# Minibinder interface with a Capnocytophaga OmpA family protein

The target is an OmpA family protein from Capnocytophaga.

Target sequence, possibly a single domain: MLIDLVKLLNENPSVKLQLEGHTSAEGDDNFNKKLSTSRAKAAVDFLVANGIDSSRLSYSGLGSSQLKNTANPEADENRRVEFIVIK

Starting minibinder: QSRVEKIEKRLKKVQEEFNKSGSGPPVSVRLEGPNILTISVEEMDDPDKWGKLQTKKLPILIKAFLKLLSEEQ

Co-folded model of the target and the binder:
Amino acid sequence: MLIDLVKLLNENPSVKLQLEGHTSAEGDDNFNKKLSTSRAKAAVDFLVANGIDSSRLSYSGLGSSQLKNTANPEADENRRVEFIVIK
Amino acid sequence: QSRVEKIEKRLKKVQEEFNKSGSGPPVSVRLEGPNILTISVEEMDDPDKWGKLQTKKLPILIKAFLKLLSEEQ
């Protein structure tokens, strides 16, 4: 899978990829921001290690500031990584 | 607006097929304007999991987006 994503990015050099980490709304805000950043960074580091130019990639951790399920802030679906594909 | 909605509708059908298998973490897609696709992958707290479970989902979704974008210009 990761090799296939690397191939896709190489075949489409105008595509940029931004990764955002997210948590559910339980626990400490600062810890959640650090955890979500770590998740997004790991994915970017993996792509860079496989030859993708870091200028095409970015990462950030948003903690629980942008919930997917606002009606249930502690739901597991809020714990996610979002891959933002920009053409 | 209808171009974005048309592309998003087609991508959501691919999303539904991936999520039917039930074997990997759920994915969801949304478009934010004509040239920005967001793919949300739940429960990615282990890099090994997203390497194994996302092997075909991300490239397939991104390829579909790029193809649909070129067709709908």

Every structure and binding outcome here is a computer prediction, not a measurement.

## The binder's second helix and second strand

The first variant changes binder glutamine 54 to alanine and phenylalanine 65 to tryptophan, and is predicted to bind better. Both sit in the second helix. Phe65 meets only target Val85, whereas the larger indole also covers Ile86 and Lys87. Ala54 trades a glancing contact with target Met1 for a nonpolar one with Leu2, and binder Ser40 gains a hydrogen bond to target Glu82. Either mutation could be responsible, and both enter the current lead.

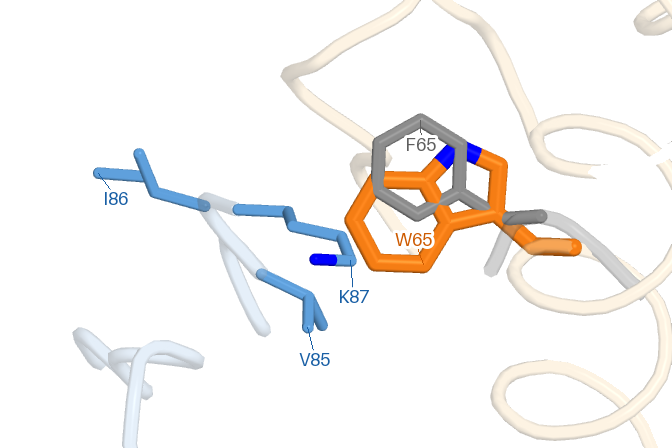
Phenylalanine 65 to tryptophan beside target Val85, Ile86 and Lys87, with the old side chain gray, the new one orange and target residues blue. Only one of the repeated predictions is pictured each time, with dashes for its possible hydrogen bonds; a bond that most other predictions lack is treated as absent in the text.

Changing glutamate 42 to arginine and leucine 66 to histidine is predicted to be deleterious. On the second strand, Arg42 removes a like-charge pairing with target Glu77, which looks helpful, and His66 keeps the contacts with target Asn12 and Lys87. However, the binder's Ser40 hydrogen bond disappears and its Trp50 leaves target Ala43 and Phe46. Neither mutation is clearly to blame.

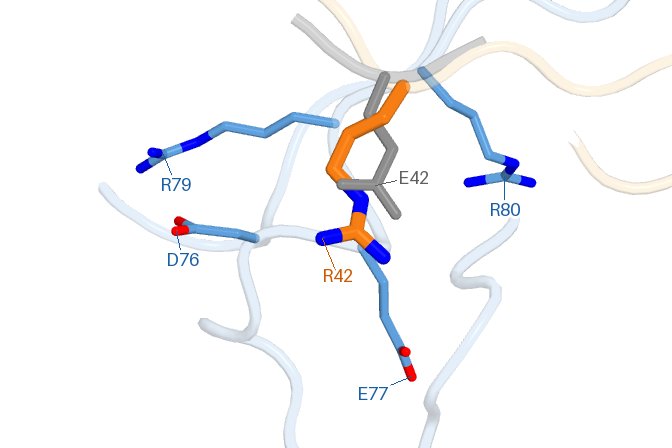
Glutamate 42 to arginine near target Asp76, Glu77, Arg79 and Arg80.

The next variant combines leucine 37 to methionine, methionine 44 to glycine, leucine 66 to glutamine and leucine 69 to phenylalanine, and is predicted to bind worse. Gln66 forms a hydrogen bond with target Asn12 but gives up Lys87, while Gly44, in a loop, has no side chain to cover target Val81. Met37 and Phe69 behave much like the leucines they replace. Lost packing may outweigh the new bond.

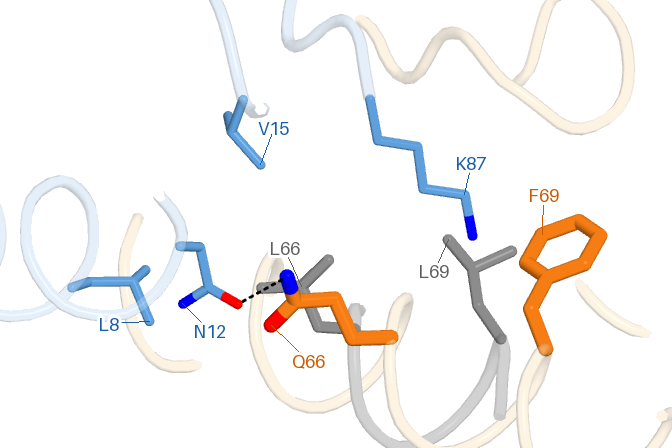
Leucine 66 to glutamine and leucine 69 to phenylalanine, with target Leu8, Asn12, Val15 and Lys87.

Asparagine 35 to glycine with glycine 51 to phenylalanine is predicted to be neutral. Loop position 35 bonds to target Lys87 through its backbone, which glycine preserves. Phe51 reaches target Ala43 and Phe46, but binder Trp50 loses Ala43, so the new ring may partly replace existing packing. The current lead stands.

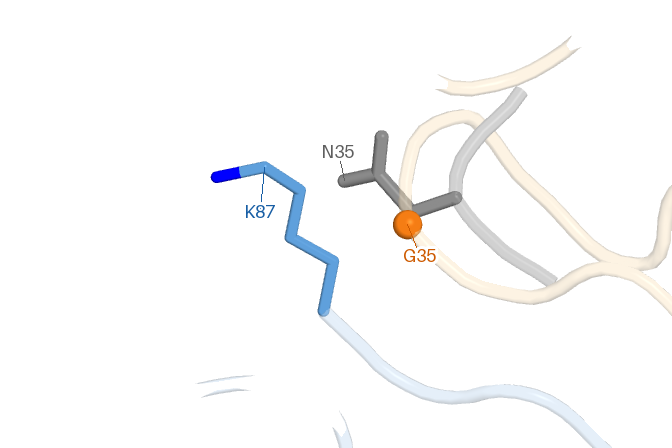
Asparagine 35 to glycine beside target Lys87.

Mutating aspartate 48 to glutamate and proline 59 to glycine leaves predicted binding about the same, and neither is kept. Position 48 has no lasting target contact with either acid. Further along the helix, Pro59 rests against target Asp4, whereas Gly59 only grazes target Leu8, suggesting that the proline contact is dispensable.

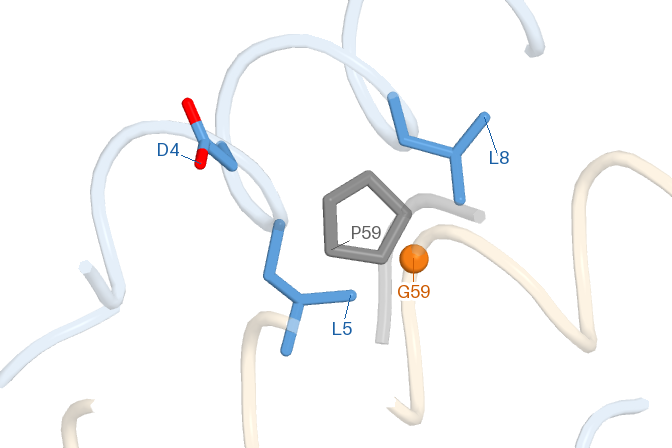
Proline 59 to glycine near target Asp4, Leu5 and Leu8.

## The strand pairing and the surface around target Phe83 and Val85

Together, asparagine 35 to tryptophan, leucine 37 to histidine, isoleucine 39 to serine and valine 41 to isoleucine are predicted to be severely damaging. In the current lead, these positions form a ladder of backbone hydrogen bonds with target Lys87, Val85, Phe83 and Val81. The variant cannot be placed reliably on the target, so its contacts are unknown. Polar residues at 37 and 39 may undermine the hydrophobic support for this strand.

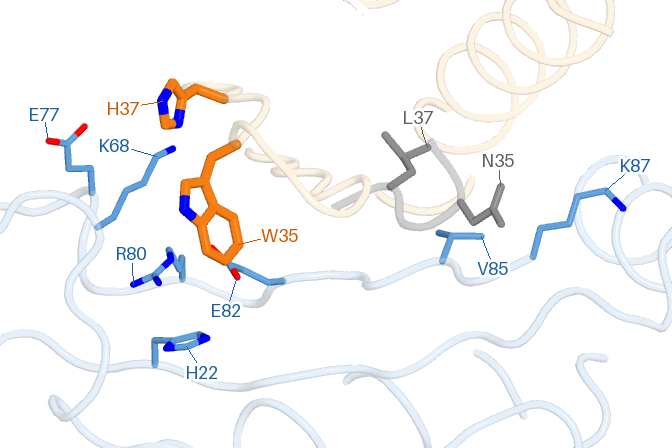
Leucine 37 to histidine and asparagine 35 to tryptophan, overlaid on the current lead's pose, with target residues including Glu82, Val85 and Lys87.

With leucine 58 to methionine and tryptophan 65 to isoleucine, the design is predicted to bind far worse. Met58 still meets target Phe83, but Ile65 loses the indole's hold on target Val85, Ile86 and Lys87. The short, branched side chain probably cannot span the gap from helix to strand, although the methionine may contribute too.

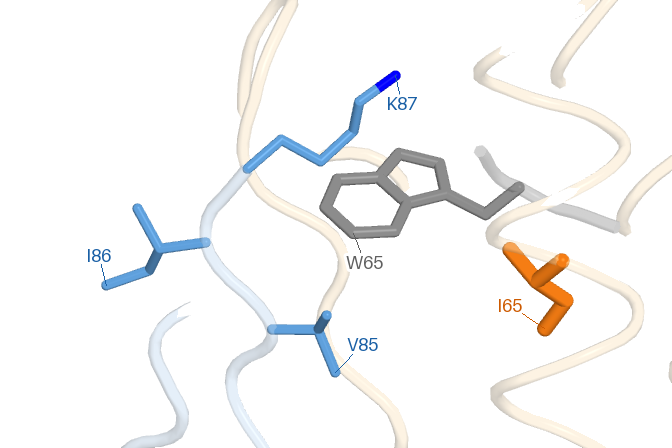
Tryptophan 65 to isoleucine beside target Val85, Ile86 and Lys87.

A variant carrying isoleucine 39 to lysine and proline 59 to arginine is much less likely to bind, by the model. Ile39 normally pairs with the backbone of target Phe83, and Pro59 touches target Asp4. Arginine might seem suited to that aspartate, but no dependable complex emerges to inspect. Both serine and lysine at 39 accompany this kind of collapse, hinting that the position needs a nonpolar side chain.

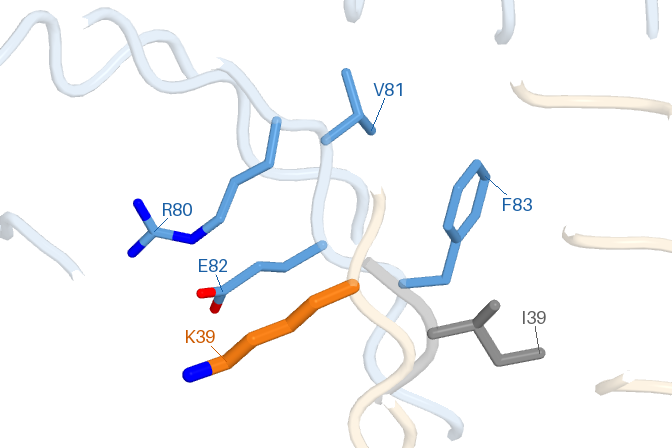
Isoleucine 39 to lysine with target Arg80, Val81, Glu82 and Phe83.

Valine 41 to phenylalanine plus tryptophan 65 to glutamate is predicted to be deleterious. Phe41 retains the backbone bond to target Val81 and the contact with Phe83. Glu65 could in principle pair with target Lys87, yet hardly reaches it and leaves Val85 and Ile86 behind. Nonpolar coverage seems more useful here than an opposite charge.

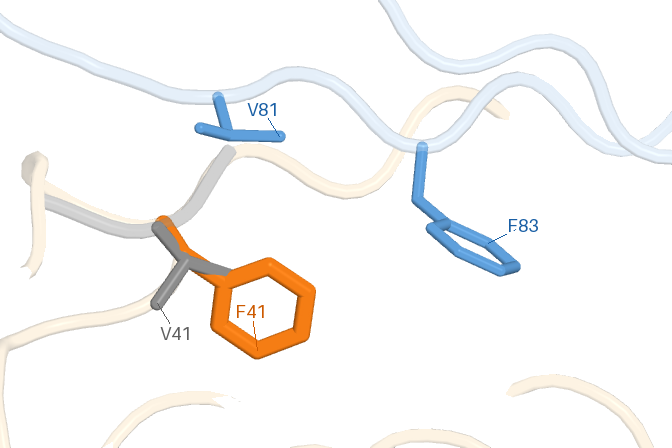
Valine 41 to phenylalanine beside target Val81 and Phe83.

## The target's helices and the neighbouring strand

Glycine 51 to phenylalanine combined with proline 59 to glycine is predicted to be beneficial. Phe51 takes over target Ala43 and Phe46 from binder Trp50, which lies against target Val81 and Phe83. Gly59 sits lightly by target Leu5 and Leu8, and binder Thr55 gains contact with that Leu5. Each mutation previously appears in a neutral variant, so they may cooperate, with removal of the proline letting the helix settle around the new ring. Both join the current lead.

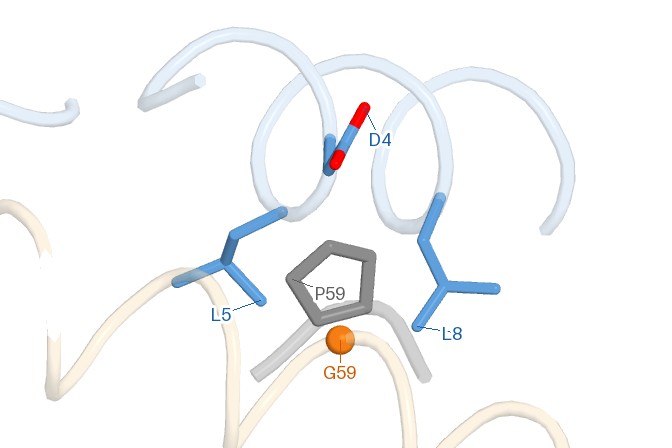
Proline 59 to glycine opposite target Asp4, Leu5 and Leu8.

Changing arginine 30 to asparagine, isoleucine 36 to lysine, tryptophan 50 to glutamate and threonine 55 to valine is predicted to be strongly deleterious. Asn30, on the first strand, forfeits the salt bridge to target Glu82. Glu50 abandons target Val81 and Phe83, a greasy patch ill suited to a carboxylate. New contacts from Lys36 to target Ile84 and from Val55 to target Phe46 do not compensate.

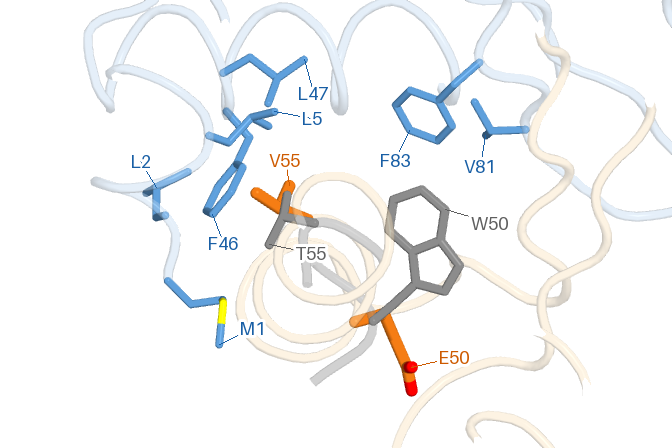
Threonine 55 to valine and tryptophan 50 to glutamate, with target residues including Leu2, Leu5, Phe46, Val81 and Phe83.

Glutamate 43 to glutamine, proline 47 to aspartate, phenylalanine 51 to methionine and threonine 55 to valine are predicted to be neutral as a set. Gln43 keeps the loop's backbone bond to target Arg79 but loses the salt bridge to Arg39. Met51 adds target Leu47, Val55 adds target Phe46, and position 47 stays out of contact. Gains and losses may cancel, and the current lead is unchanged.

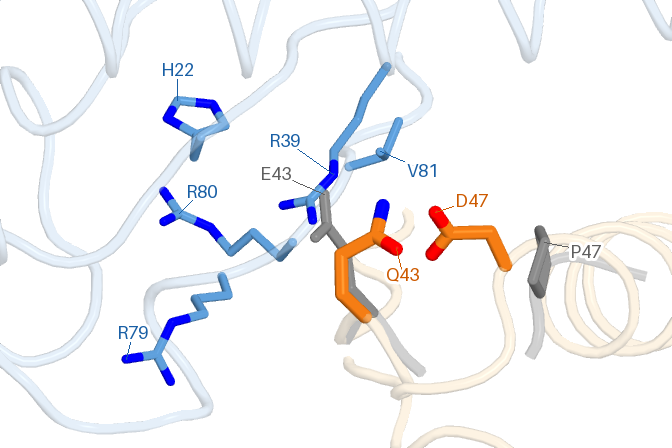
Glutamate 43 to glutamine and proline 47 to aspartate, with target residues including Arg39, Arg79 and Arg80.

The variant with arginine 30 to tyrosine, serine 40 to threonine, valine 41 to alanine and glutamate 42 to alanine is predicted to bind far worse. The salt bridge to target Glu82 again disappears, Ala41 falls short of target Phe83, and Ala42 leaves target Glu77. Binder Ser28 also loses its hydrogen bond to target Lys68, though Thr40 gains target Arg80. Both replacements of Arg30 accompany large predicted losses, which implicates its salt bridge without isolating it.

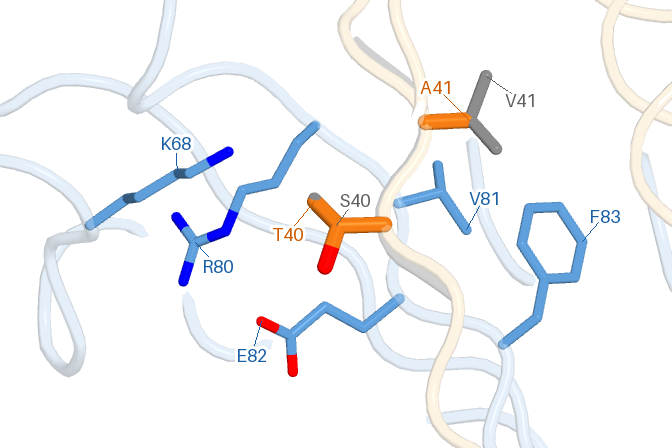
Serine 40 to threonine and valine 41 to alanine, with target Lys68 and Arg80 through Phe83.

Pairing asparagine 35 to glycine with aspartate 48 to glutamate is predicted to be tolerated, with no net change. The backbone bond to target Lys87 survives, and position 48 still makes no stable contact. Neither side chain appears important to the interface, and neither mutation is adopted.

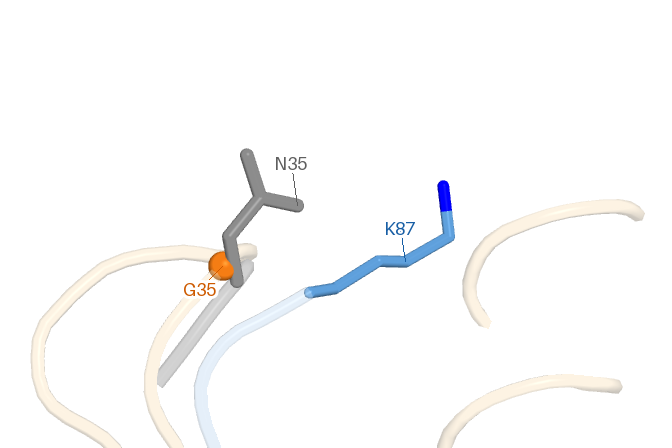
Asparagine 35 to glycine next to target Lys87.

Phenylalanine 18 to leucine, proline 34 to glutamate, phenylalanine 51 to isoleucine and threonine 55 to valine make the design more likely to bind, by the model. Ile51 holds target Ala43 and Phe46 with less bulk. Val55 swaps a hydroxyl for a methyl and touches target Phe46 as well as Leu2 and Leu5. Binder Lys56 and Leu69 gain target Met1 and Lys87, respectively.

A closer hydrophobic fit is plausible, but Val55 makes the same contacts in the neutral Met51 variant. Positions 18 and 34, in the first helix and a loop, lack target contacts yet could act through the fold. All four mutations pass into the current lead.

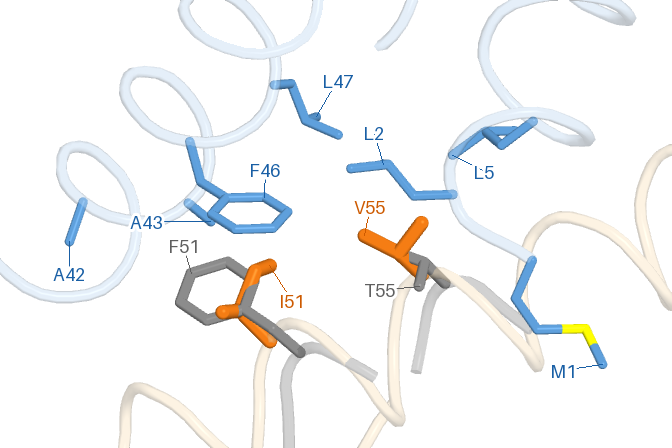
Threonine 55 to valine and phenylalanine 51 to isoleucine, with target residues including Leu2, Leu5, Ala43 and Phe46.

## The two ends of the paired strand

Mutating asparagine 35 to tryptophan, isoleucine 36 to tyrosine, leucine 37 to isoleucine and leucine 66 to isoleucine is predicted to be damaging. The backbone bonds persist, Tyr36 lies against target Ile84 and Ile86, Ile37 adds packing with target Val85, and Ile66 keeps the leucine's partners. These contacts do not explain the decline.

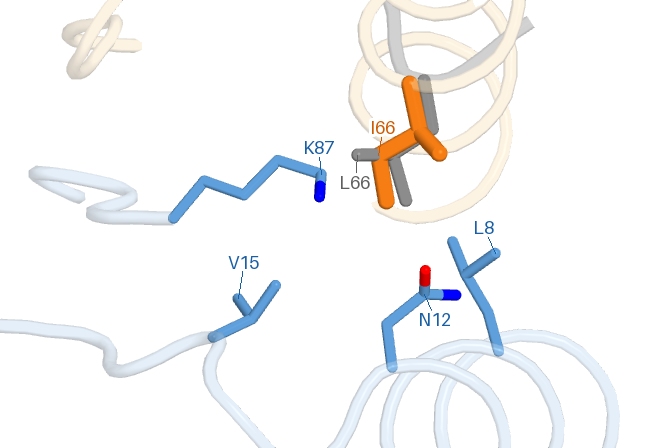
Leucine 66 to isoleucine among target Leu8, Asn12, Val15 and Lys87.

A variant with asparagine 35 to glycine, glutamate 42 to proline, glutamate 43 to isoleucine and tryptophan 65 to phenylalanine is less likely to bind, by the model. Gly35 keeps its backbone bond, Pro42 withdraws from target Glu77, and Ile43 preserves the loop's packing without the salt bridge to target Arg39. The smaller Phe65 ring retains target Val85 but loses Lys87.

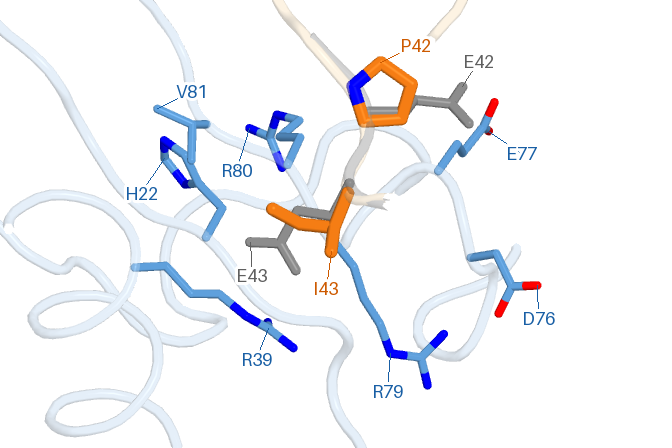
Glutamate 43 to isoleucine and glutamate 42 to proline, with target residues including Arg39, Glu77, Arg79 and Arg80.

Glutamate 42 to proline with glutamate 43 to leucine is predicted to be neutral, and is not carried forward. Leu43 keeps the backbone bond to target Arg79 and lies along Arg39, Arg79 and Arg80. Losing the salt bridge may be offset by removing the repulsion from target Glu77. Since Gly35 is also tolerated elsewhere, Phe65 becomes the likeliest liability in the preceding variant, though isoleucine and leucine may differ at 43.

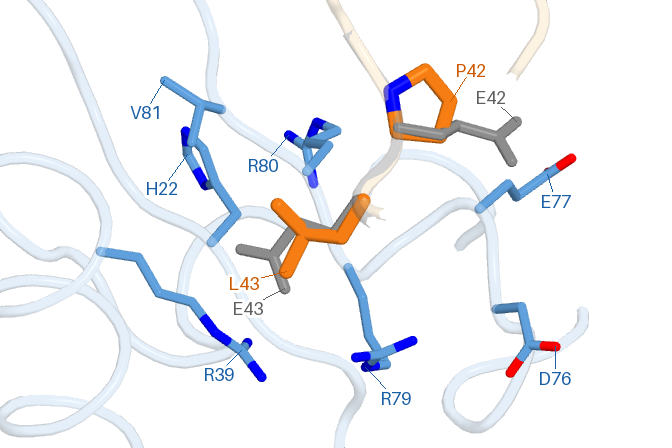
Glutamate 43 to leucine and glutamate 42 to proline, with target residues including Arg39, Glu77, Arg79 and Arg80.

## The interface as a whole

The best design carries Leu18, Glu34, Ile51, Ala54, Val55, Gly59 and Trp65. It is predicted to bind far better than the starting minibinder, with a confidently modelled interface.

Final sequence: QSRVEKIEKRLKKVQEELNKSGSGPPVSVRLEGENILTISVEEMDDPDKWIKLAVKKLGILIKAWLKLLSEEQ

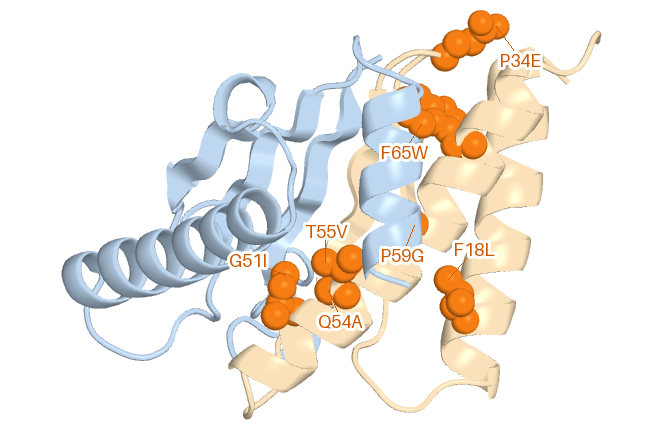
The final complex, with the target pale blue, the binder pale orange and side chains that differ from the start as orange spheres.

The predictions favor a binder that pairs with the target's terminal strand, using backbone bonds from positions 35, 37, 39, 41 and 43 to target Lys87, Val85, Phe83, Val81 and Arg79. Hydrophobic side chains appear preferable at 37, 39 and 41, with 41 large enough to reach target Phe83. Binder Arg30 opposite target Glu82 looks like the charge pair most worth keeping, whereas the glutamates at 42 and 43 can be replaced together.

Along the second helix, the predictions favor broad nonpolar coverage: Trp50 on target Val81 and Phe83, Ile51 and Val55 around target Phe46, and Trp65 across target Val85 and Lys87. Binder Leu58, Ile62 and Leu66 complete that face, and glycine suits position 59 when 51 is hydrophobic.

Because mutations always come in groups, these preferences are inferences. The predictions argue against shrinking Trp65, putting an acid in place of either tryptophan, removing Arg30, or introducing polar residues at 37 and 39.